Researcher: The target is a DUF4399 domain-containing protein from Chitinibacteraceae.

Target sequence: MTRSLLPSLLLTLASAAWAGHCDTARAATPVTAPAPPAYRLEAVIGRTDGLYTVAARTDLALSSEHYGGAHVPDEGHVHLYVNGRLIGPITSAQPLYLPPLTKGDNVVRLVLASNDHVESIYQVATEAHVGVD

Starting minibinder: MSKIEILIEILIRRLEQYIFMLKSFKKKKKKGSSKKTDKAHLKEIKAWFNWIQELFEELIKEIEQ

Modelled complex:
């Protein structure tokens, strides 16, 4: 009854908080807060050999093998945008050198996509800012 | 490793990916595909090719400095 009771209570509270974390009846705002994303996505900006890189950190299964094929649930790739311009797919967790960036602020946007290139199926996106001298 | 050598290595890897994207498209066309998914796939191929062109221009600029 001891520690399992405490974890159960915490899990229940966390589950309730998590379930209502980003969505639903909170603050009585209709459909302005979408359901919590099914997947996480982070843009990890780095530098290698003096050049900027990006890596997609996600719990979606990234598949080069099925790239361009039919949708497979829980599988896909990442679309890379720089300053609003589509660059192309990221199909693995390996860091990717960014295209030449402009002086000043650059916006690197990642969007989860299905194998058949549909972004709306997962509806997960993130942005990072890269300042270039 | 010099910046020129780094850019050449990046360009090689981007060309390998480009070939892969084309092969994936060719494979999908053989199996049948919709116009909508074909358009999306070709848009990514075009975007990747534009990136390759920009990397090549950066390499030339580096060589000529």
């Amino acid at each position: 009854m001891t520690r399992s009771l405490l974890p159960s209570l915490l899990l229940t509270l966390a589950s309730a908080a998590w379930a209502g974390h980003c969505d639903t009846a909170r603050a009585a705002t209709p459909v302005t807060a979408p359901a919590p994303p099914a997947y996480r996505l982070e843009a990890v900006i780095g530098r290698t050999d003096g050049l900027y890189t990006v890596a997609a950190r996600t719990d979606l299964a990234l598949s080069s093998e099925h790239y361009g094929g039919a949708h497979v649930p829980d599988e896909g790739h990442v679309h890379l945008y720089v300053n609003g311009r589509l660059i192309g797919p990221i199909t693995s967790a390996q860091p990717l050198y960014l295209p030449p960036l402009t002086k000043g602020d650059n916006v690197v946007r990642l969007v989860l996509a299905s194998n058949d290139h549909v972004e709306s199926i997962y509806q997960v996106a993130t942005e990072a800012h890269v300042g270039v001298d | 490793m010099s910046k020129i050598e780094i850019l050449i290595e990046i360009l090689i890897r981007r060309l390998e990916q480009y070939i892969f994207m084309l092969k994936s498209f060719k494979k999908k066309k053989k199996k049948g595909s919709s116009k909508k998914t074909d358009k999306a796939h070709l848009k990514e191929i075009k975007a990747w090719f534009n990136w390759i062109q920009e990397l090549f221009e950066e390499l030339i600029k580096e060589i000529e400095q």

Modeller: Every structure and every effect on binding here comes from computational prediction, and none is measured.

Researcher: Take E to M at position 44, in the binder's second helix. The glutamate hydrogen-bonds to the target's Y67, H79 and H117 and rests against both histidines. What happens?

Modeller: Predicted binding is much weaker. Methionine still touches those histidines and reaches the target's L86, G88 and P89, but the hydrogen bonds are gone. Greasy contact apparently cannot replace a carboxylate among these polar side chains.

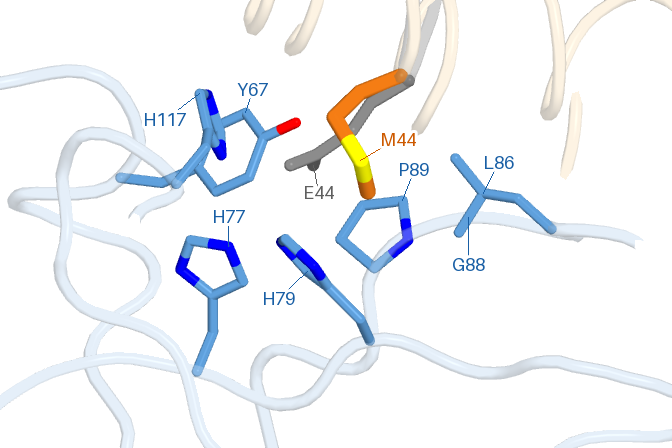
E to M at position 44 near the target's Y67, H79 and H117, with the old side chain gray, the new one orange and target residues blue. These views use one predicted model apiece and draw its polar contacts as dashes; some don't hold up in repeat predictions, and the text doesn't count them.

Researcher: What about A to T at position 47, on the same helix? The alanine sits against L86 and I87 in a target strand.

Modeller: The modelled interface deteriorates sharply. Threonine keeps those contacts and even hydrogen-bonds to the I87 backbone, but the binder's W48 loses the target's L96. The branched side chain may need more room than there is, shifting the helix.

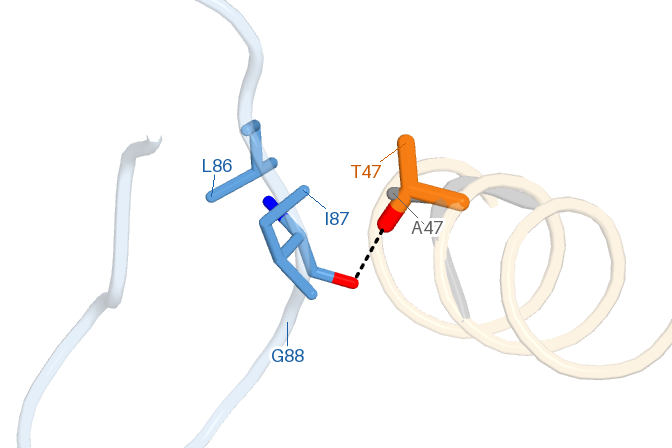
A to T at position 47, with the target's L86, I87 and G88.

Researcher: And E to R at position 44, replacing the glutamate bonded to the target's Y67, H79 and H117?

Modeller: That mutant is a far poorer predicted binder, and no reliable bound arrangement emerges. Arginine is longer, oppositely charged and a hydrogen-bond donor. Taken with methionine, it suggests the site wants a compact acceptor.

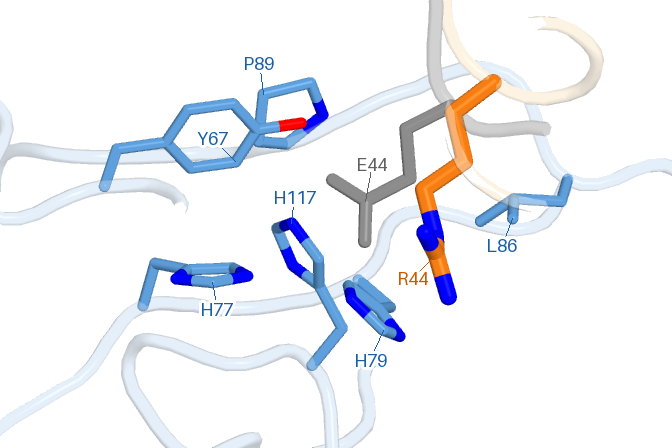
E to R at position 44, with the target's Y67, H79 and H117.

Researcher: Further along the second helix is E to Q at position 58. The glutamate only grazes the target's P100.

Modeller: This is predicted to be neutral. Glutamine brushes P100 just as lightly, so the charge seems to matter little at this edge. The starting design remains the current lead.

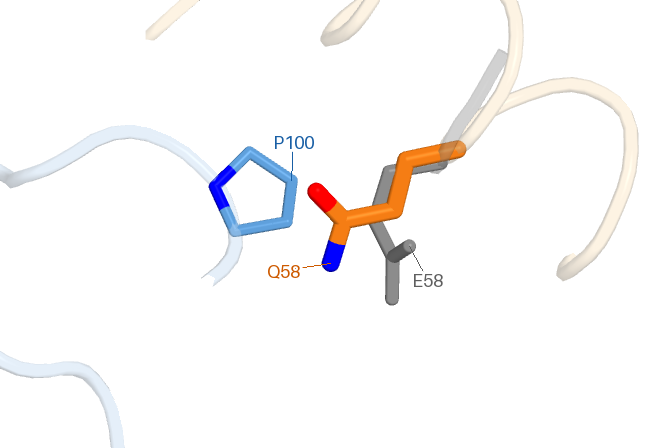
E to Q at position 58, with the target's P100.

Researcher: How does A to M at position 47 fare, where alanine meets the target's L86 and I87?

Modeller: It is predicted to weaken binding greatly. Methionine holds L86 but not I87, and the binder's W48 again loses the target's L96. New contacts elsewhere, including the binder's T37 with the target's D116, don't compensate. Even a flexible side chain appears too large here.

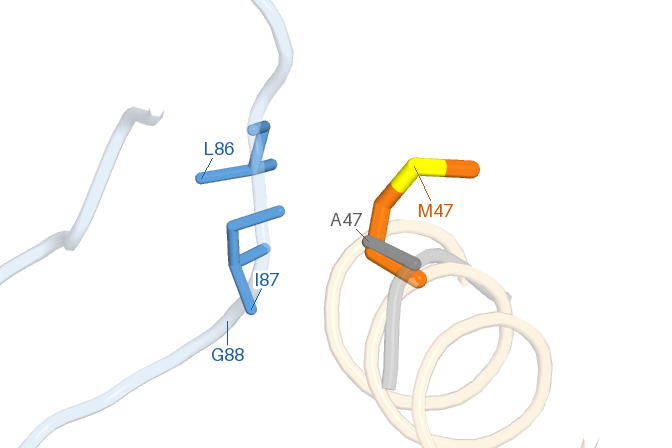
A to M at position 47, with the target's L86, I87 and G88.

Researcher: Consider L to N at position 55, a second-helix leucine with no consistent target contact.

Modeller: Predicted binding is essentially unchanged. Asparagine makes no lasting contact either, which probably explains why a polar side chain is tolerated.

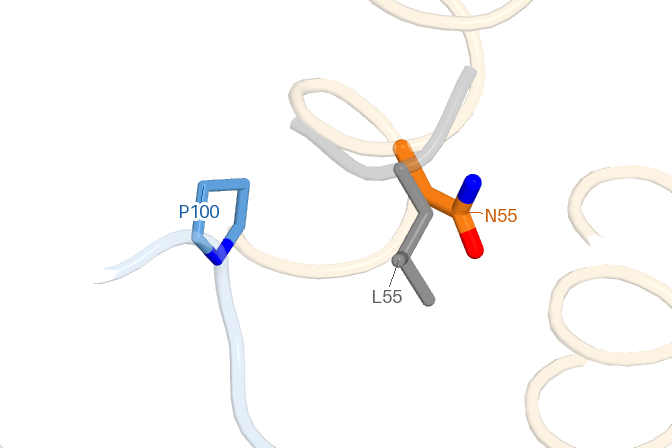
L to N at position 55, with the target's P100.

Researcher: What does A to L at position 47 do to the alanine's fit against the target's L86 and I87?

Modeller: It is predicted to be strongly deleterious. Leucine touches only L86. The binder's K43 loses that same residue, and its W48 loses a backbone hydrogen bond to the target's I87. I infer that the extra bulk pries the helix away from the strand.

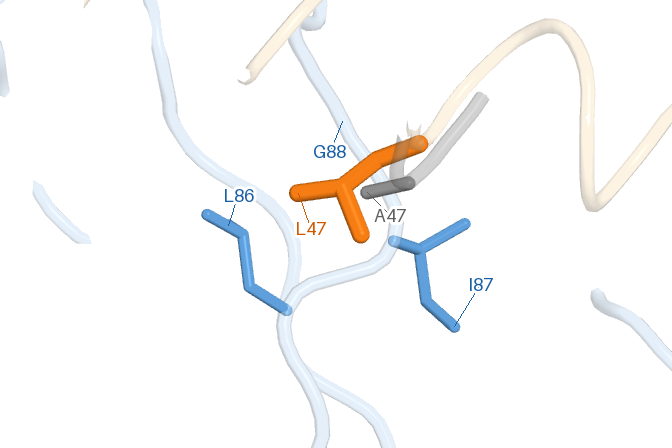
A to L at position 47, with the target's L86, I87 and G88.

Researcher: One helical turn earlier is K to D at position 43. The lysine leans on the target's L86.

Modeller: The modelled interface holds about level. Aspartate hardly reaches L86, while the binder's R14 and T37 pick up the target's L96 and D116, respectively. Neither the lysine's contact nor its charge looks essential.

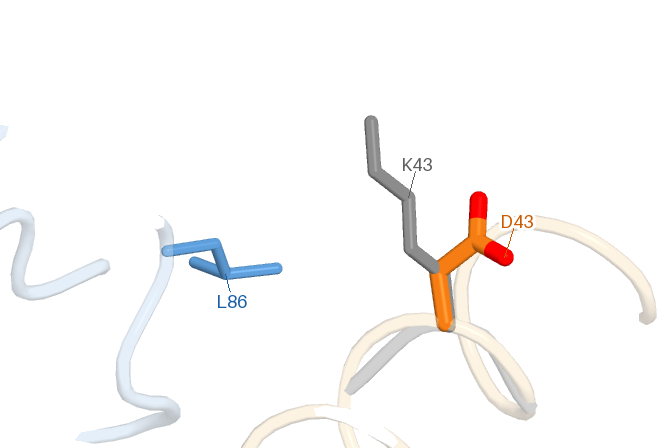
K to D at position 43, with the target's L86.

Researcher: Suppose we make A to D at position 47, again replacing the methyl group against the target's L86 and I87.

Modeller: Predicted binding is far weaker, and the binder has no dependable placement. Aspartate is larger than alanine, like the other replacements, and would probably also bury a charge against hydrophobic residues.

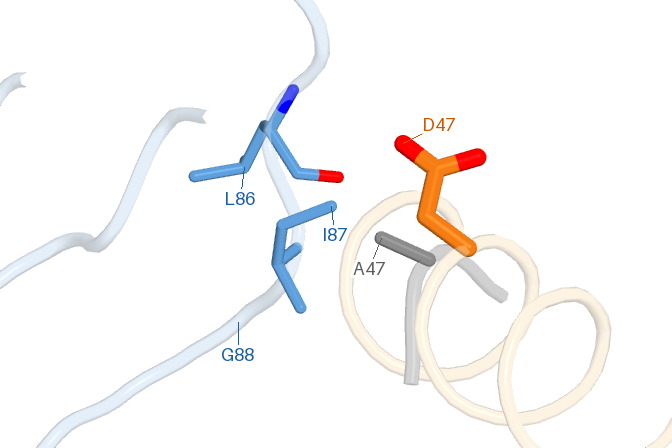
A to D at position 47, with the target's L86, I87 and G88.

Researcher: Next door is W to K at position 48. The tryptophan lies on the target's G88, P89 and L96, with its backbone hydrogen-bonded to I87.

Modeller: The mutant is a poorer predicted binder, though the drop is smaller than those at positions 44 and 47. Lysine only skims I87 and P89. A thin, charged chain likely cannot cover this nonpolar patch as the broad ring does.

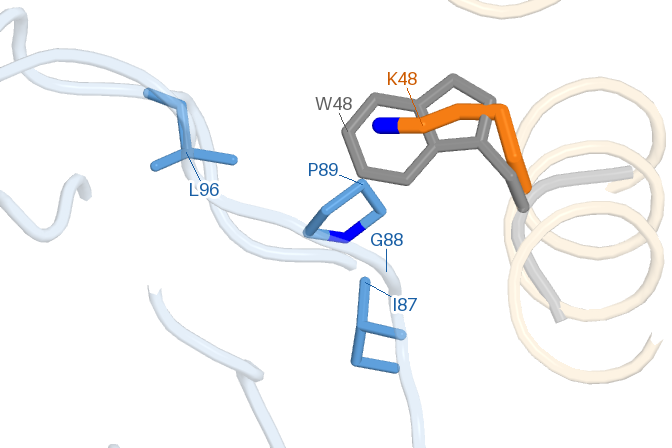
W to K at position 48, with the target's I87, G88, P89 and L96.

Researcher: On the first helix, what about S to K at position 24? The serine touches the target's Y67.

Modeller: Predicted binding is stronger. Lysine keeps the Y67 contact and adds a hydrogen bond to the backbone of the target's E65. Its length probably lets it lie along the ring while its amine reaches a carbonyl too distant for serine. This mutant becomes the current lead.

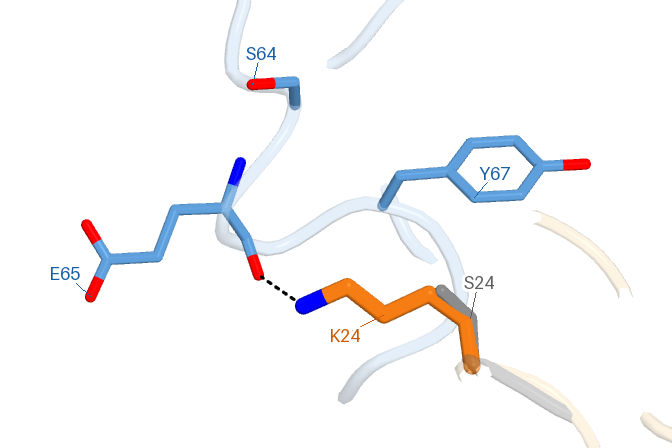
S to K at position 24, with the target's S64, E65 and Y67.

Researcher: On that background, take H to Y at position 41, in the second helix. The histidine contacts the target's Y67 and H117 and hydrogen-bonds to the latter.

Modeller: The modelled interface deteriorates badly. Tyrosine touches both, plus G68, but loses the hydrogen bond. The binder's K24 also comes off the target's Y67, and its K28 off G69. The larger ring seems to crowd this loop while lacking histidine's well-placed nitrogen.

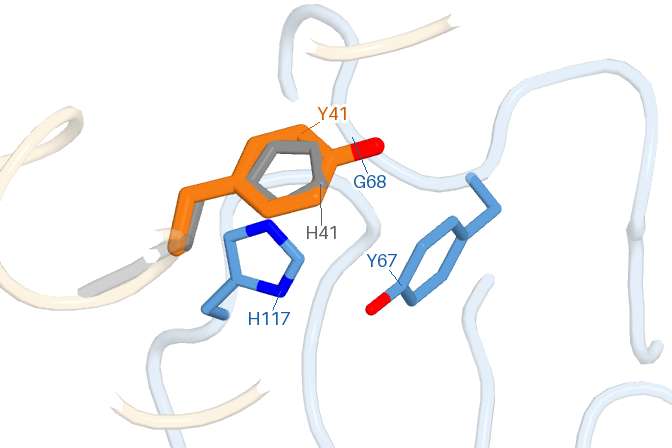
H to Y at position 41, with the target's Y67, G68 and H117.

Researcher: How about W to N at position 51? In the current lead, this second-helix tryptophan rests on the target's I87, L98 and P99.

Modeller: The substitution is predicted to be beneficial. Asparagine retains only I87, but the first helix gains contacts: the binder's I6 meets the target's L51, and its R14 and Q17 hydrogen-bond to the backbones of the target's Y97 and P89, respectively. Removing the bulky ring may let that helix settle closer. The current lead now carries both K24 and N51.

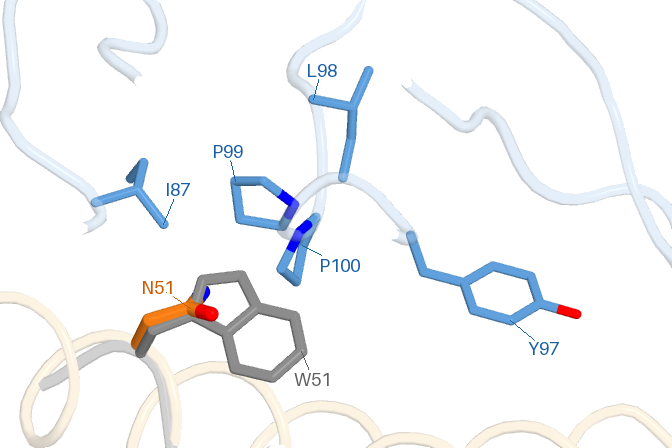
W to N at position 51, with the target's I87, Y97, L98 and P99.

Researcher: Then there is T to S at position 37, early in the second helix, where threonine lightly brushes the target's D116 and H117.

Modeller: Predicted binding stays much the same, and the current lead stands. Serine brushes the same residues, so the missing methyl probably contributes little. The binder's K28 slips off the target's G69 without evident cost.

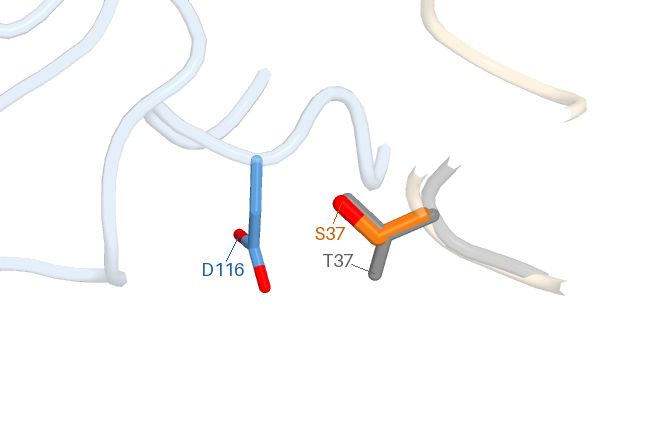
T to S at position 37, with the target's D116.

Researcher: What about A to L at position 47 with K24 and N51 in place? The alanine still sits against the target's L86 and I87.

Modeller: It is again predicted to weaken binding severely. Leucine keeps only L86, the binder's K43 loses its contact there, and the backbone bond from the binder's W48 to I87 disappears. Shrinking residue 51 apparently makes no room at 47.

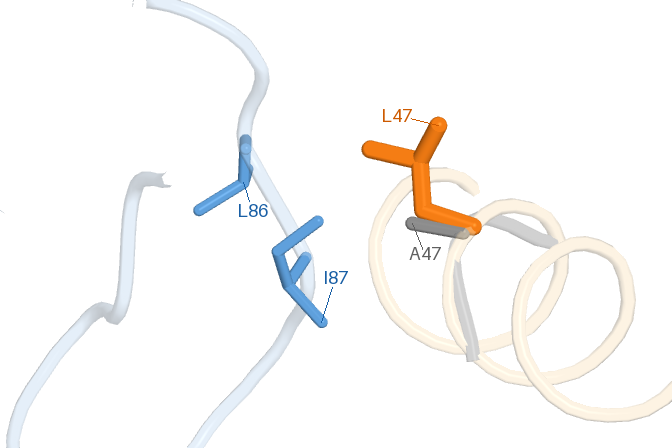
A to L at position 47, with the target's L86 and I87 and the old binder superimposed on the new pose.

Researcher: In the first helix, consider R to H at position 14. The arginine lies against the target's L96 and hydrogen-bonds to the Y97 backbone.

Modeller: The predicted effect is neutral, so R14 stays. Histidine scarcely reaches either residue, and other contacts fade, including the binder's I6 with the target's L51 and its W48 with P89. The contacts don't explain this tolerance, though it cautions against crediting the R14 bond for the gain with N51.

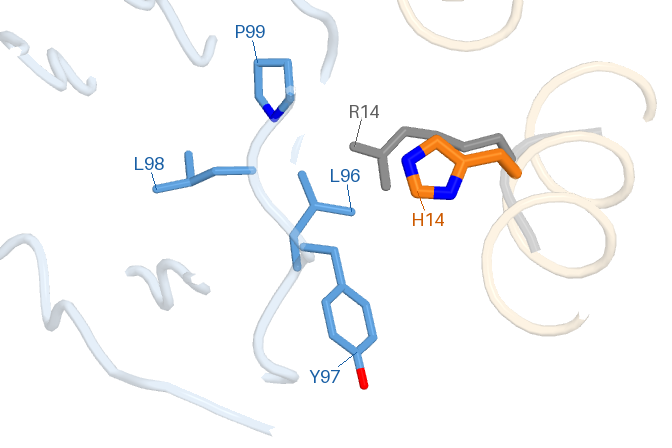
R to H at position 14, with the target's L96, Y97, L98 and P99.

Researcher: And M to N at position 21, on the same helix? The methionine touches the target's Y67 and P89.

Modeller: That mutant is a much poorer predicted binder. Asparagine keeps Y67 but misses P89. The binder's F20 and K24 lose Y67, and its Q17 loses the hydrogen bond to P89. Methionine's long nonpolar chain probably bridges the two rings and steadies its neighbours.

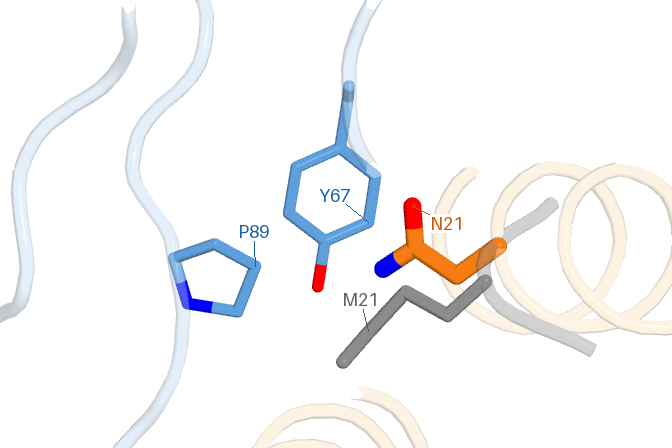
M to N at position 21, with the target's Y67 and P89.

Researcher: Which design comes out best overall?

Modeller: The one combining S to K at position 24 with W to N at position 51. Its predicted binding is much stronger than the starting design's, and its interface is modelled with confidence.

Its sequence is: MSKIEILIEILIRRLEQYIFMLKKFKKKKKKGSSKKTDKAHLKEIKAWFNNIQELFEELIKEIEQ

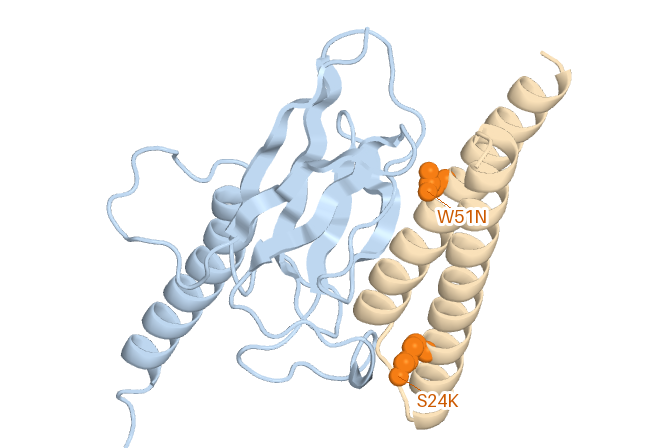
The whole final complex, with the target pale blue, the binder pale orange and side chains that differ from the start as orange spheres.

Researcher: So what does this target want from a binder?

Modeller: The predictions favor E44 and H41 on the binder's second helix, with glutamate hydrogen-bonding to the target's Y67, H79 and H117, and histidine to H117. They favor tiny A47 against the target's L86 and I87, and broad, aromatic W48 over G88, P89 and L96. At position 51, compact asparagine does better than tryptophan.

On the first helix, they favor a long nonpolar side chain such as M21 between the target's Y67 and P89, and K24 reaching the E65 backbone. Binder positions 14, 37, 43, 55 and 58 each tolerate the one substitution tried.

They argue against enlarging residue 47, giving up the hydrogen bonds at 41 or 44, or putting lysine at 48 or asparagine at 21. Extra bulk or an added contact is not enough when it disturbs how the helices sit on the target.